Researcher: The target is the HTH-type transcriptional activator RhaR from Bacteroidota: MLFWAAHNFRQREAASERIEKFSAVSGSGITVALVVSQYLEQSASSGTLARFESITKAFRKILERDFITVKKPAEYAQALNISTAYLNECVKNTTGHSVSYHIQERIILEAKRLLYHSNQSVKEIAAELGYDDYPYFSRLFSKVTGHTALSFRKKNRD

The starting design is a 63-residue minibinder: PSPAERRRRAELRGERMILLMLEHDLRQMLAKLPPGSEEARAKEAAIRIVEEAIRSVERELAQ

Predicted complex (target, then binder):
């Protein structure tokens, strides 16, 4: 038995038990329990990883298009017609990192390119990347890279 | 955190993942059904119960 299949089975049992707890107080509890049980048995297939990868790919495509104007994970989830929690689970399972992590990394990658290829001030770069709060952007750059933006530029001018 | 604590939290996160997948698929099924139909009402009831289950898992994860 594959590790994912065994792990997923226990998680499906726990989810079913949790649903049954809340179903017991509903007028439609038996019907709901049957629908959910049938669905959970069906989802035992190996297609779960492909779904996570597909959603993550869609997220990366939108991120590449919109990262300058869209900073919040919830807005990306809305564009995909899924919940923020579901998007985060898909992305974390596929890449090992949250949606927020990927947004920050894409912004910092572009910041590094602008620092290398232009003479723009750090304030101008922040504005170009959609940050009105230049001090916040400077702290984000330092947090992600371990260096100030100016130090990064100086290191790479030679 | 202890190894037992890490395992419990990993199990809860996996449970939440399955519940979120179920909620998503139920909503996709509901969107294809005539509003107010018997089948739509059944899916709506299932979604409400799944949402409560998700909140329950999230409360445990917040501890």
């Amino acid at each position: 038995m594959l590790f994912w299949a065994a792990h997923n089975f226990r998680q499906r049992e726990a989810a079913s038990e949790r649903i049954e707890k809340f179903s017991a107080v509903s007028g439609s509890g038996i019907t709901v329990a049957l629908v959910v049980s049938q669905y959970l048995e069906q989802s035992a297939s190996s297609g779960t990883l492909a779904r996570f990868e597909s959603i993550t790919k869609a997220f990366r495509k939108i991120l590449e298009r919109d990262f300058i104007t869209v900073k919040k994970p919830a807005e990306y989830a809305q564009a995909l017609n899924i919940s923020t929690a579901y998007l985060n689970e898909c992305v974390k399972n596929t890449t090992g990192h949250s949606v927020s992590y990927h947004i920050q990394e894409r912004i910092i990658l572009e910041a590094k390119r602008l620092l290398y290829h232009s003479n723009q001030s750090v304030k101008e770069i922040a504005a170009e990347l959609g940050y009105d709060d230049y001090p916040y952007f400077s702290r984000l750059f330092s947090k992600v890279t371990g260096h100030t933006a100016l130090s990064f530029r100086k290191k790479n001018r030679d | 955190p202890s190894p037992a604590e890490r395992r419990r939290r990993a199990e809860l996160r996996g449970e939440r993942m399955i519940l979120l997948m179920l909620e998503h698929d139920l909503r996709q099924m509901l969107a294809k059904l005539p509003p107010g139909s018997e089948e739509a009402r059944a899916k709506e009831a299932a979604i409400r119960i799944v949402e409560e289950a998700i909140r329950s898992v999230e409360r445990e994860l917040a501890q």

How does it sit on the target?

Modeller: Its two helices find no reliable placement. All structures and binding changes here are computational predictions, not experimental observations.

Researcher: Each step mutates the parent sequence, the best binder so far. What do R16F in helix 1 and I49V in helix 2 do?

Modeller: The pair is predicted to bind worse and is dropped. Neither version has a settled pose, so contacts cannot say why.

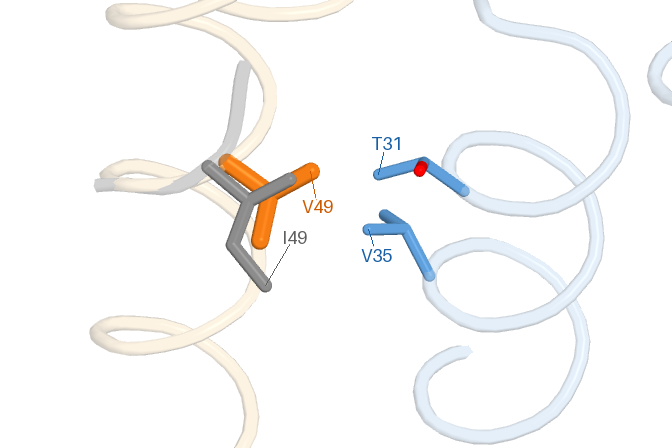
I49V near target Thr31 and Val35, with the old binder laid onto the new pose (old side chain gray, new orange, target residues blue). In every panel, a dashed line is a polar contact in that particular model; the description keeps to bonds found in a majority of the models.

Researcher: And E52I, in helix 2?

Modeller: The predicted effect is negative, so the glutamate stays. A charge gives way to a hydrophobic group, but the placement remains too uncertain for an explanation.

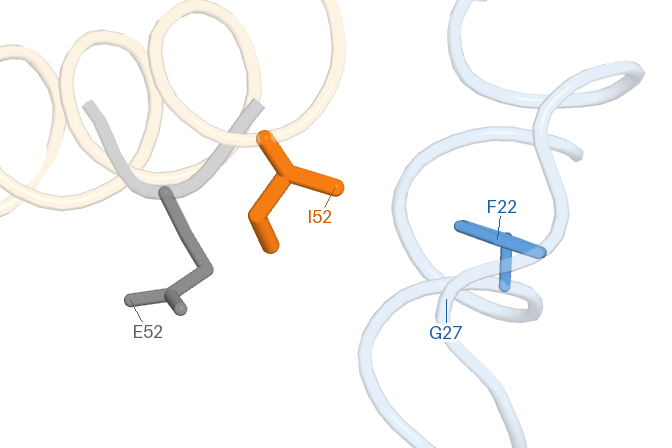
E52I with target Phe22 and Gly27.

Researcher: What about A45F with S56E, on that helix?

Modeller: Predicted binding is about the same. Adding a ring and an acid leaves the pose unresolved, and neither is kept.

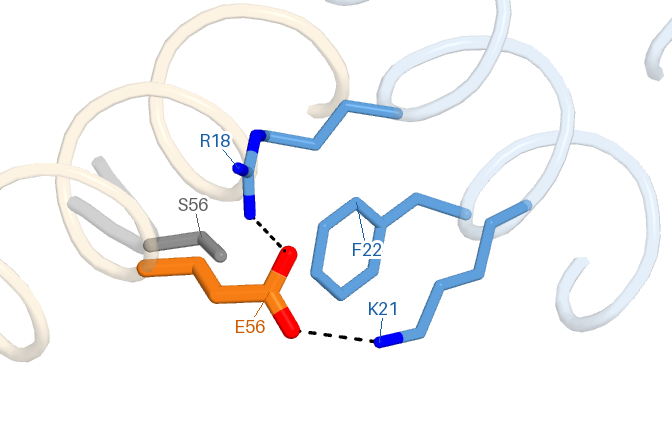
S56E with target Arg18, Lys21 and Phe22.

Researcher: G14Y and L22W, in helix 1?

Modeller: These are expected to reduce affinity and are discarded. Both add aromatic bulk, with no dependable contacts to interpret.

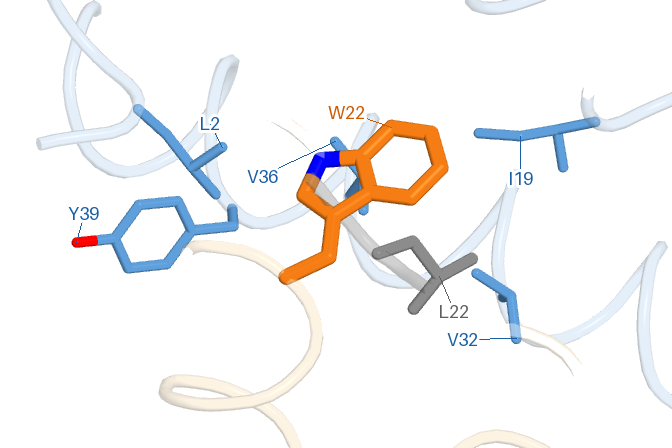
L22W with target Ile19, Val32, Val36 and Tyr39.

Researcher: And G14L alone?

Modeller: The modelled interaction is essentially unchanged. The binder still lacks a clear placement, and the starting design remains the parent sequence.

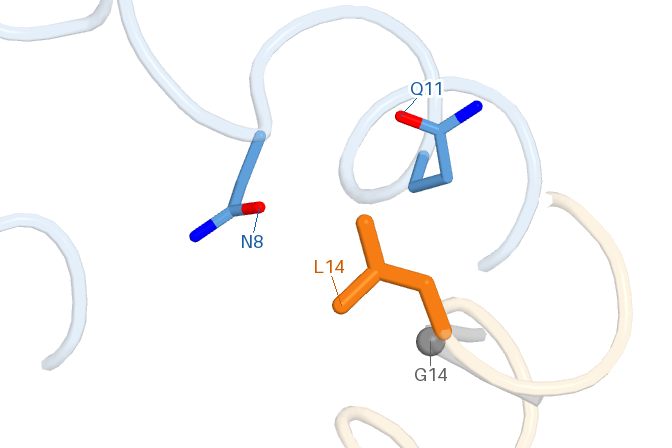
G14L with target Asn8 and Gln11.

Researcher: What about M17L in helix 1, together with I49V?

Modeller: This variant is predicted to bind better and becomes the parent sequence. A defined pose emerges: binder Leu17 rests against target Phe52 and Glu89, while binder Val49 meets target Ile19, Phe22, Ser23 and Val32. Compact hydrophobic side chains plausibly suit these partly nonpolar patches, though neither mutation can be credited alone.

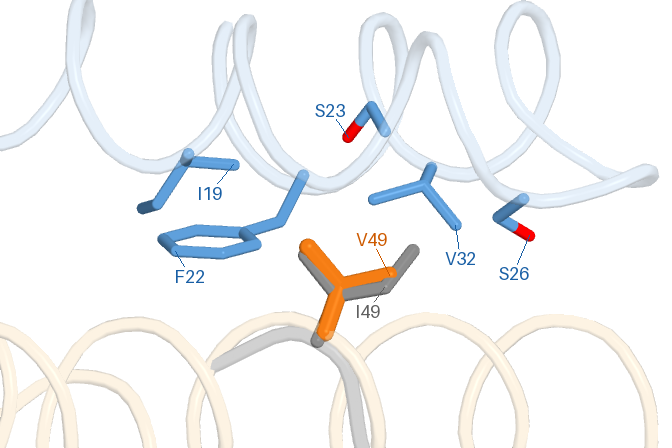
I49V with target Ile19, Phe22, Ser23 and Val32.

Researcher: How do I18N and D25E fare in helix 1?

Modeller: The predicted effect is strongly negative, and both are rejected. Binder Ile18 had touched target Gln11, Arg12 and Ala15, while binder Asp25 hydrogen-bonded to target Tyr39 and formed a salt bridge with Arg51. The pose becomes uncertain, perhaps because asparagine removes nonpolar surface or the longer glutamate misaligns those polar bonds.

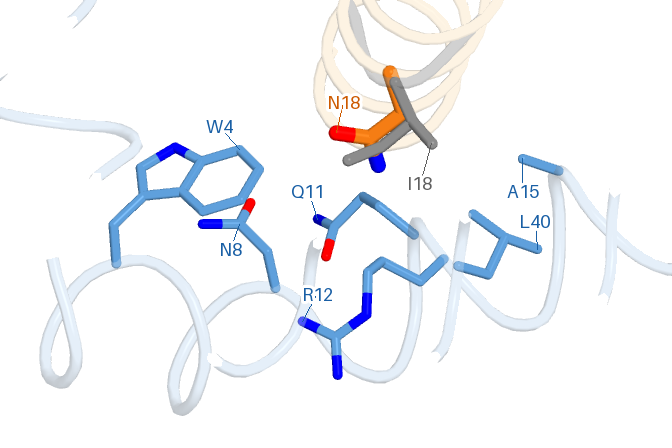
I18N laid onto the earlier pose, with target Gln11, Arg12, Ala15 and Leu40.

Researcher: L20W in helix 1 with A53L in helix 2?

Modeller: The modelled interaction gets weaker, so the parent sequence stands. Binder Leu20 had lain against target Ala85, and binder Ala53 against target Arg18 and Phe22. With both enlarged, no reliable pose remains; crowding at either site is possible.

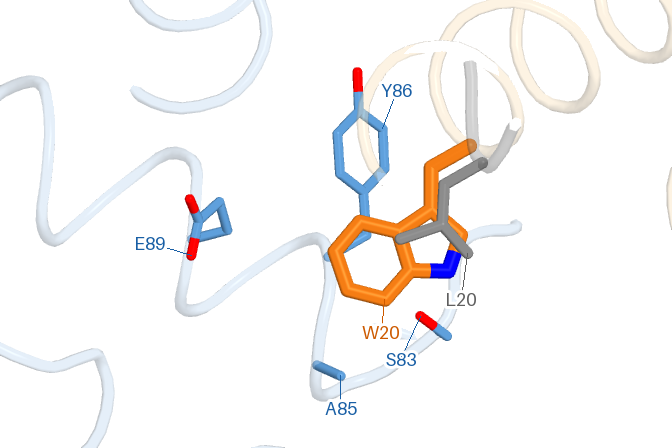
L20W with target Ser83, Ala85, Tyr86 and Glu89.

Researcher: What does I18F do?

Modeller: Predicted affinity hardly moves, and isoleucine stays. The ring keeps target Arg12 and Ala15 and trades Gln11 for Tyr39 and Leu40. The site seems to tolerate a larger hydrophobic group without rewarding it.

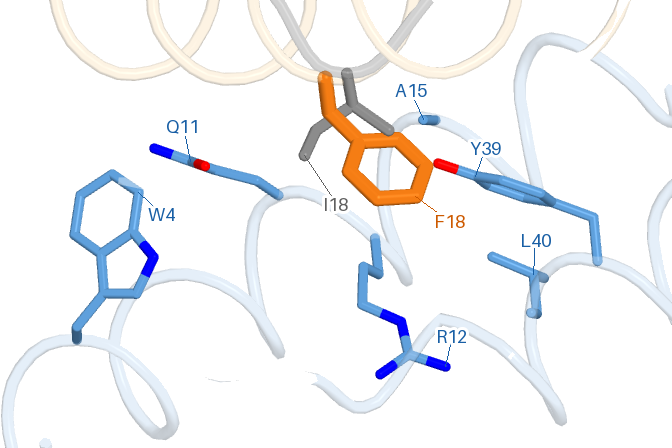
I18F with target Arg12, Ala15, Tyr39 and Leu40.

Researcher: And L19E in helix 1 with E60Y in helix 2?

Modeller: That design is predicted to bind more weakly and is set aside. Binder Leu19 had covered target Ala15 and Ile19, and binder Glu60 had paired with target Arg18. The placement turns unreliable, possibly from putting charge on a nonpolar patch, removing the salt bridge, or both.

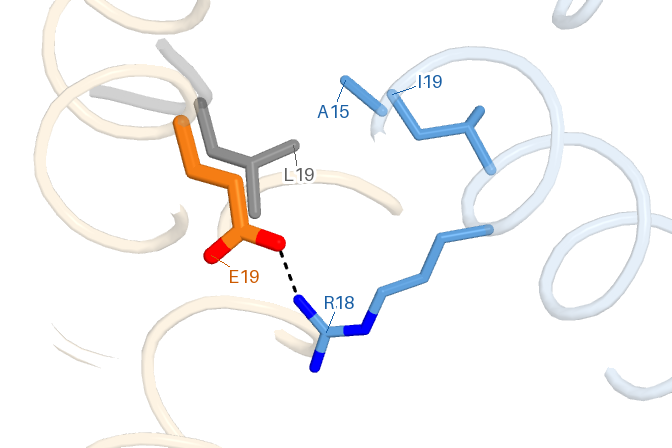
L19E with target Ala15, Arg18 and Ile19.

Researcher: What about L22I?

Modeller: It is predicted to bind far more tightly and is carried forward. The side chain keeps target Tyr39 and shifts from Val36 to Leu40. Binder Leu17, Ile18 and Met29 also gain contacts with target Cys90, Phe52 and Tyr39, respectively. Isoleucine is the same size as leucine but branches nearer the backbone, which may seat the whole helix better.

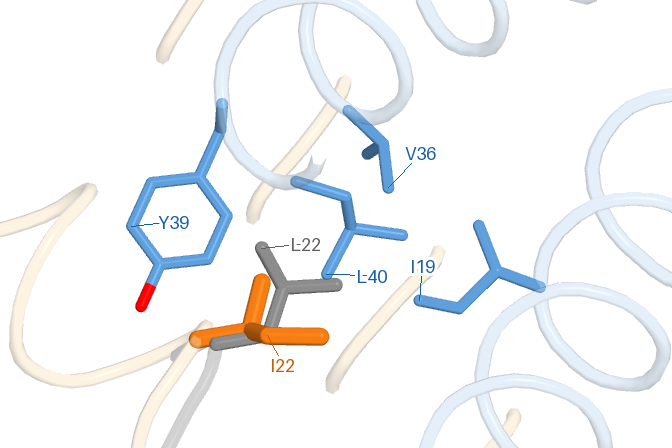
L22I with target Ile19, Val36, Tyr39 and Leu40.

Researcher: R16F combined with L19Y?

Modeller: Together they are expected to enhance affinity, and both join the parent sequence. Binder Phe16 lies against target Glu89, giving up arginine's salt bridge. Binder Tyr19 retains target Ala15 and Ile19 and adds packing and a hydrogen bond with Arg18. That may outweigh the lost bridge, but neighbouring contacts also shift, and the contributions cannot be separated.

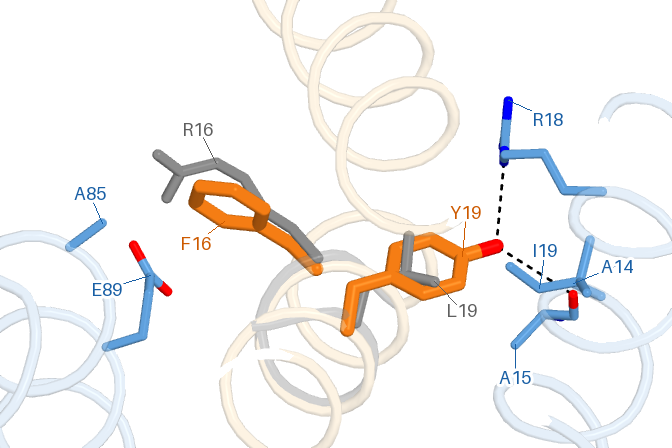
L19Y and R16F with target Ala15, Arg18, Ile19 and Glu89.

Researcher: What happens with L17H?

Modeller: The modelled interaction gets much weaker, so leucine stays. Binder Leu17 had nestled among target Phe52, Tyr86, Glu89 and Asn93; with histidine, the binder has no settled pose. A flat, polar ring probably suits this partly aromatic pocket poorly.

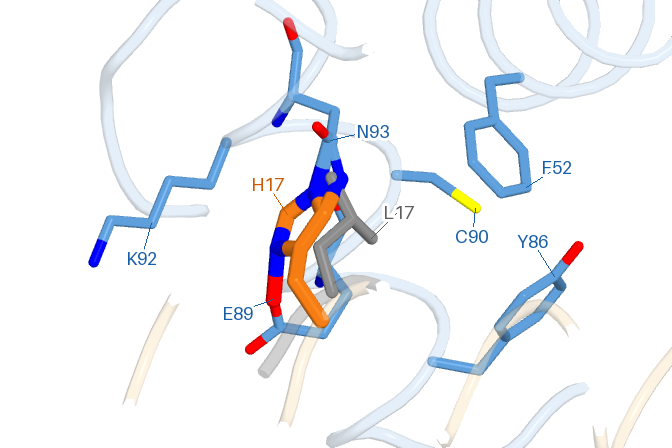
L17H with target Phe52, Tyr86, Glu89 and Asn93.

Researcher: And R8Y in helix 1 with A53L?

Modeller: The predicted effect is positive, and both are kept. Binder Arg8 had no lasting contact, and its replacement only grazes target Gln11 and Arg18. Binder Leu53 keeps alanine's contacts with target Arg18 and Phe22 and also reaches Ile19. Fuller packing there is a plausible but unisolated cause; A53L was also in the unfavorable pair with L20W.

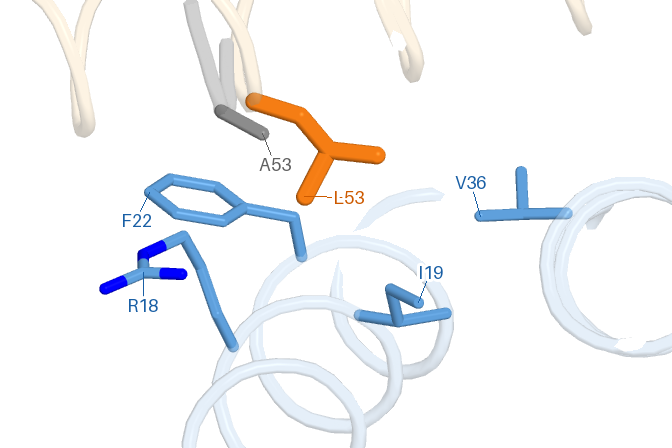
A53L with target Arg18, Ile19, Phe22 and Val36.

Researcher: What about Y19L with L53A?

Modeller: This is predicted to bind worse and is not adopted. Binder Tyr19, by now against target Val36, becomes a leucine on target Ala15 and Ile19. Binder Ala53 holds only target Arg18, losing Ile19 and Phe22. That thinner packing may matter, though either reversal could contribute.

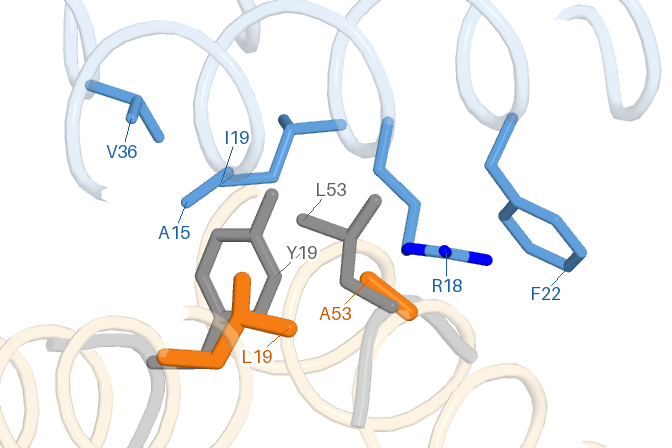
L53A and Y19L with target Ala15, Arg18, Ile19, Phe22 and Val36.

Researcher: Y8H and L12I, in helix 1?

Modeller: The predicted effect is neutral, leaving the parent sequence in place. Both old side chains merely brush target Gln11 and Arg18, and neither new one makes steady contact, so little seems to be at stake.

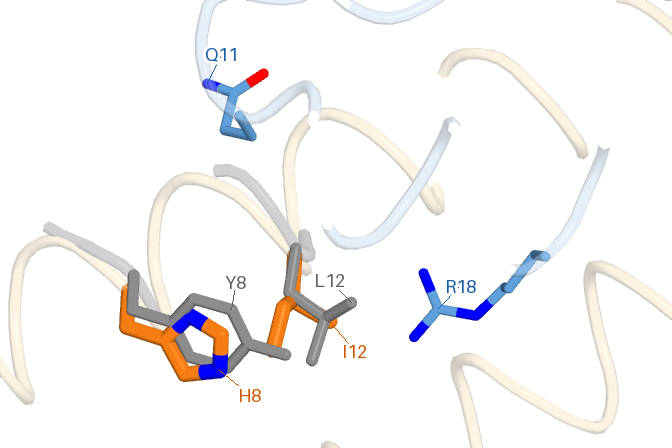
L12I and Y8H with target Gln11 and Arg18.

Researcher: How about L12D with V49L?

Modeller: They are expected to reduce affinity and are dropped. Binder Asp12 loses leucine's faint contacts. Binder Leu49 adds target Val36 to Phe22 and Val32, but binder Ile22 loses that same Val36, and binder Met21 loses target Tyr39. The larger side chain may displace helix 1, although the new charge could also matter.

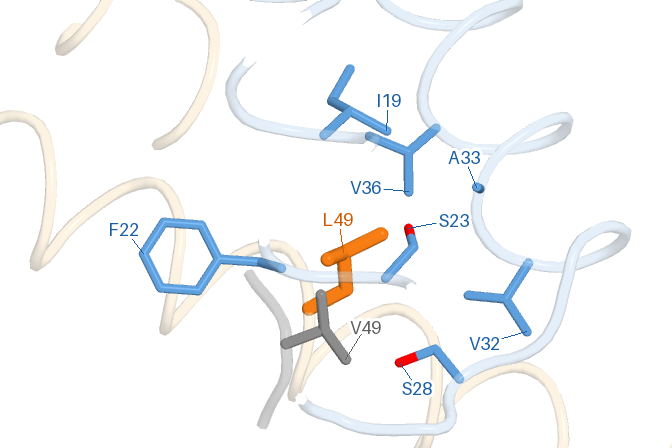
V49L with target Phe22, Val32 and Val36.

Researcher: And Y8R with L17M?

Modeller: The variant is predicted to bind far worse and is rejected. Binder Arg8 loses tyrosine's glancing contacts. Binder Met17 keeps target Phe52, Tyr86 and Glu89 and reaches Trp4, but loses Cys90 and Asn93. Flexible, unbranched methionine may fill the pocket less snugly than leucine.

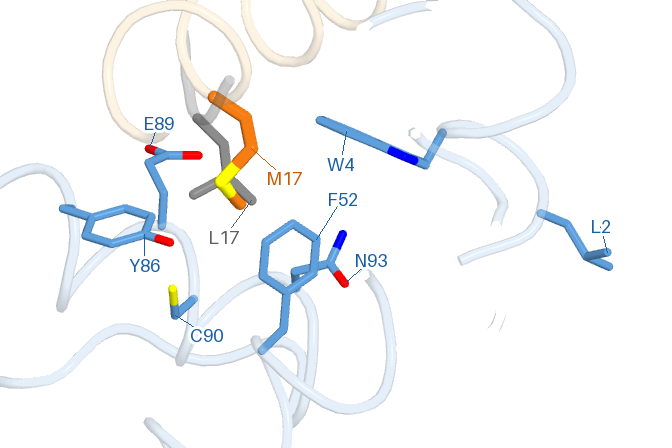
L17M with target Trp4, Phe52, Tyr86, Cys90 and Asn93.

Researcher: What about L17M with Y19L?

Modeller: The modelled interaction gets far weaker, and neither is kept. Binder Leu17 had filled its pocket and binder Tyr19 had touched target Val36; now the pose is undefined. L17M is shared with the previous step, which points toward methionine without isolating it.

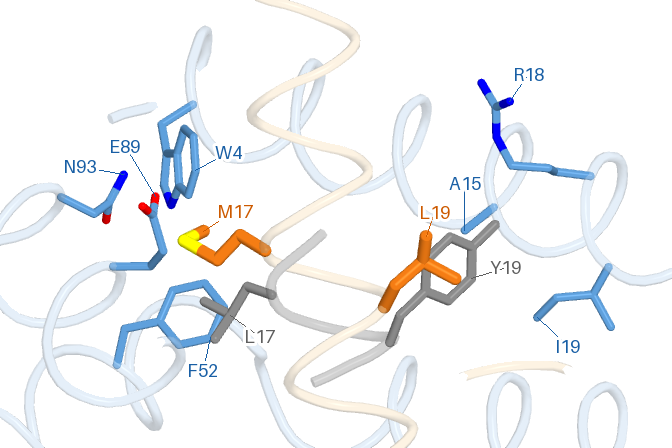
L17M and Y19L with target Ala15, Ile19, Phe52 and Glu89.

Researcher: Which design is best overall?

Modeller: The predictions favor the one carrying R8Y, R16F, M17L, L19Y, L22I, I49V and A53L. It has a confidently modelled interface and is predicted to bind far better than the start.

Its sequence is: PSPAERRYRAELRGEFLIYLMIEHDLRQMLAKLPPGSEEARAKEAAIRVVEELIRSVERELAQ

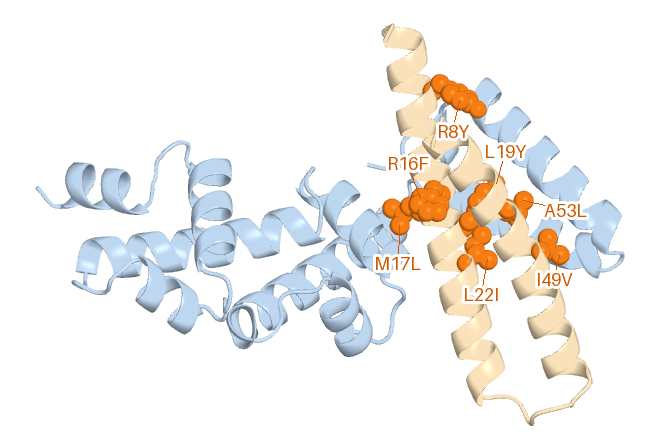
The whole final complex, with the target pale blue, the binder pale orange and side chains that differ from the start as orange spheres.

Researcher: So what does this target want from a binder?

Modeller: The predictions favor closely fitted hydrophobic side chains bordered by salt bridges. On binder helix 1, the clearest preferences are leucine at 17, in the pocket around target Phe52 and Tyr86, and isoleucine at 22, against target Val36 and Tyr39. Position 18 accepts isoleucine or phenylalanine, while binder Leu20 and Met21 also cover target Tyr86.

With less certainty, since they arrive in pairs, the predictions favor aromatics at binder positions 16 and 19, and valine at 49 and leucine at 53 around target Phe22. Binder Asp25 and Glu60 supply acids for target Arg51 and Arg18, whereas binder positions 8 and 12 look peripheral.

The predictions disfavor histidine and probably methionine at binder position 17. Paired mutations also suggest avoiding asparagine at 18, an acid at 19, extra bulk at 20 or 49, and changes to the acids at 25 and 60. Shape appears to matter more than size alone.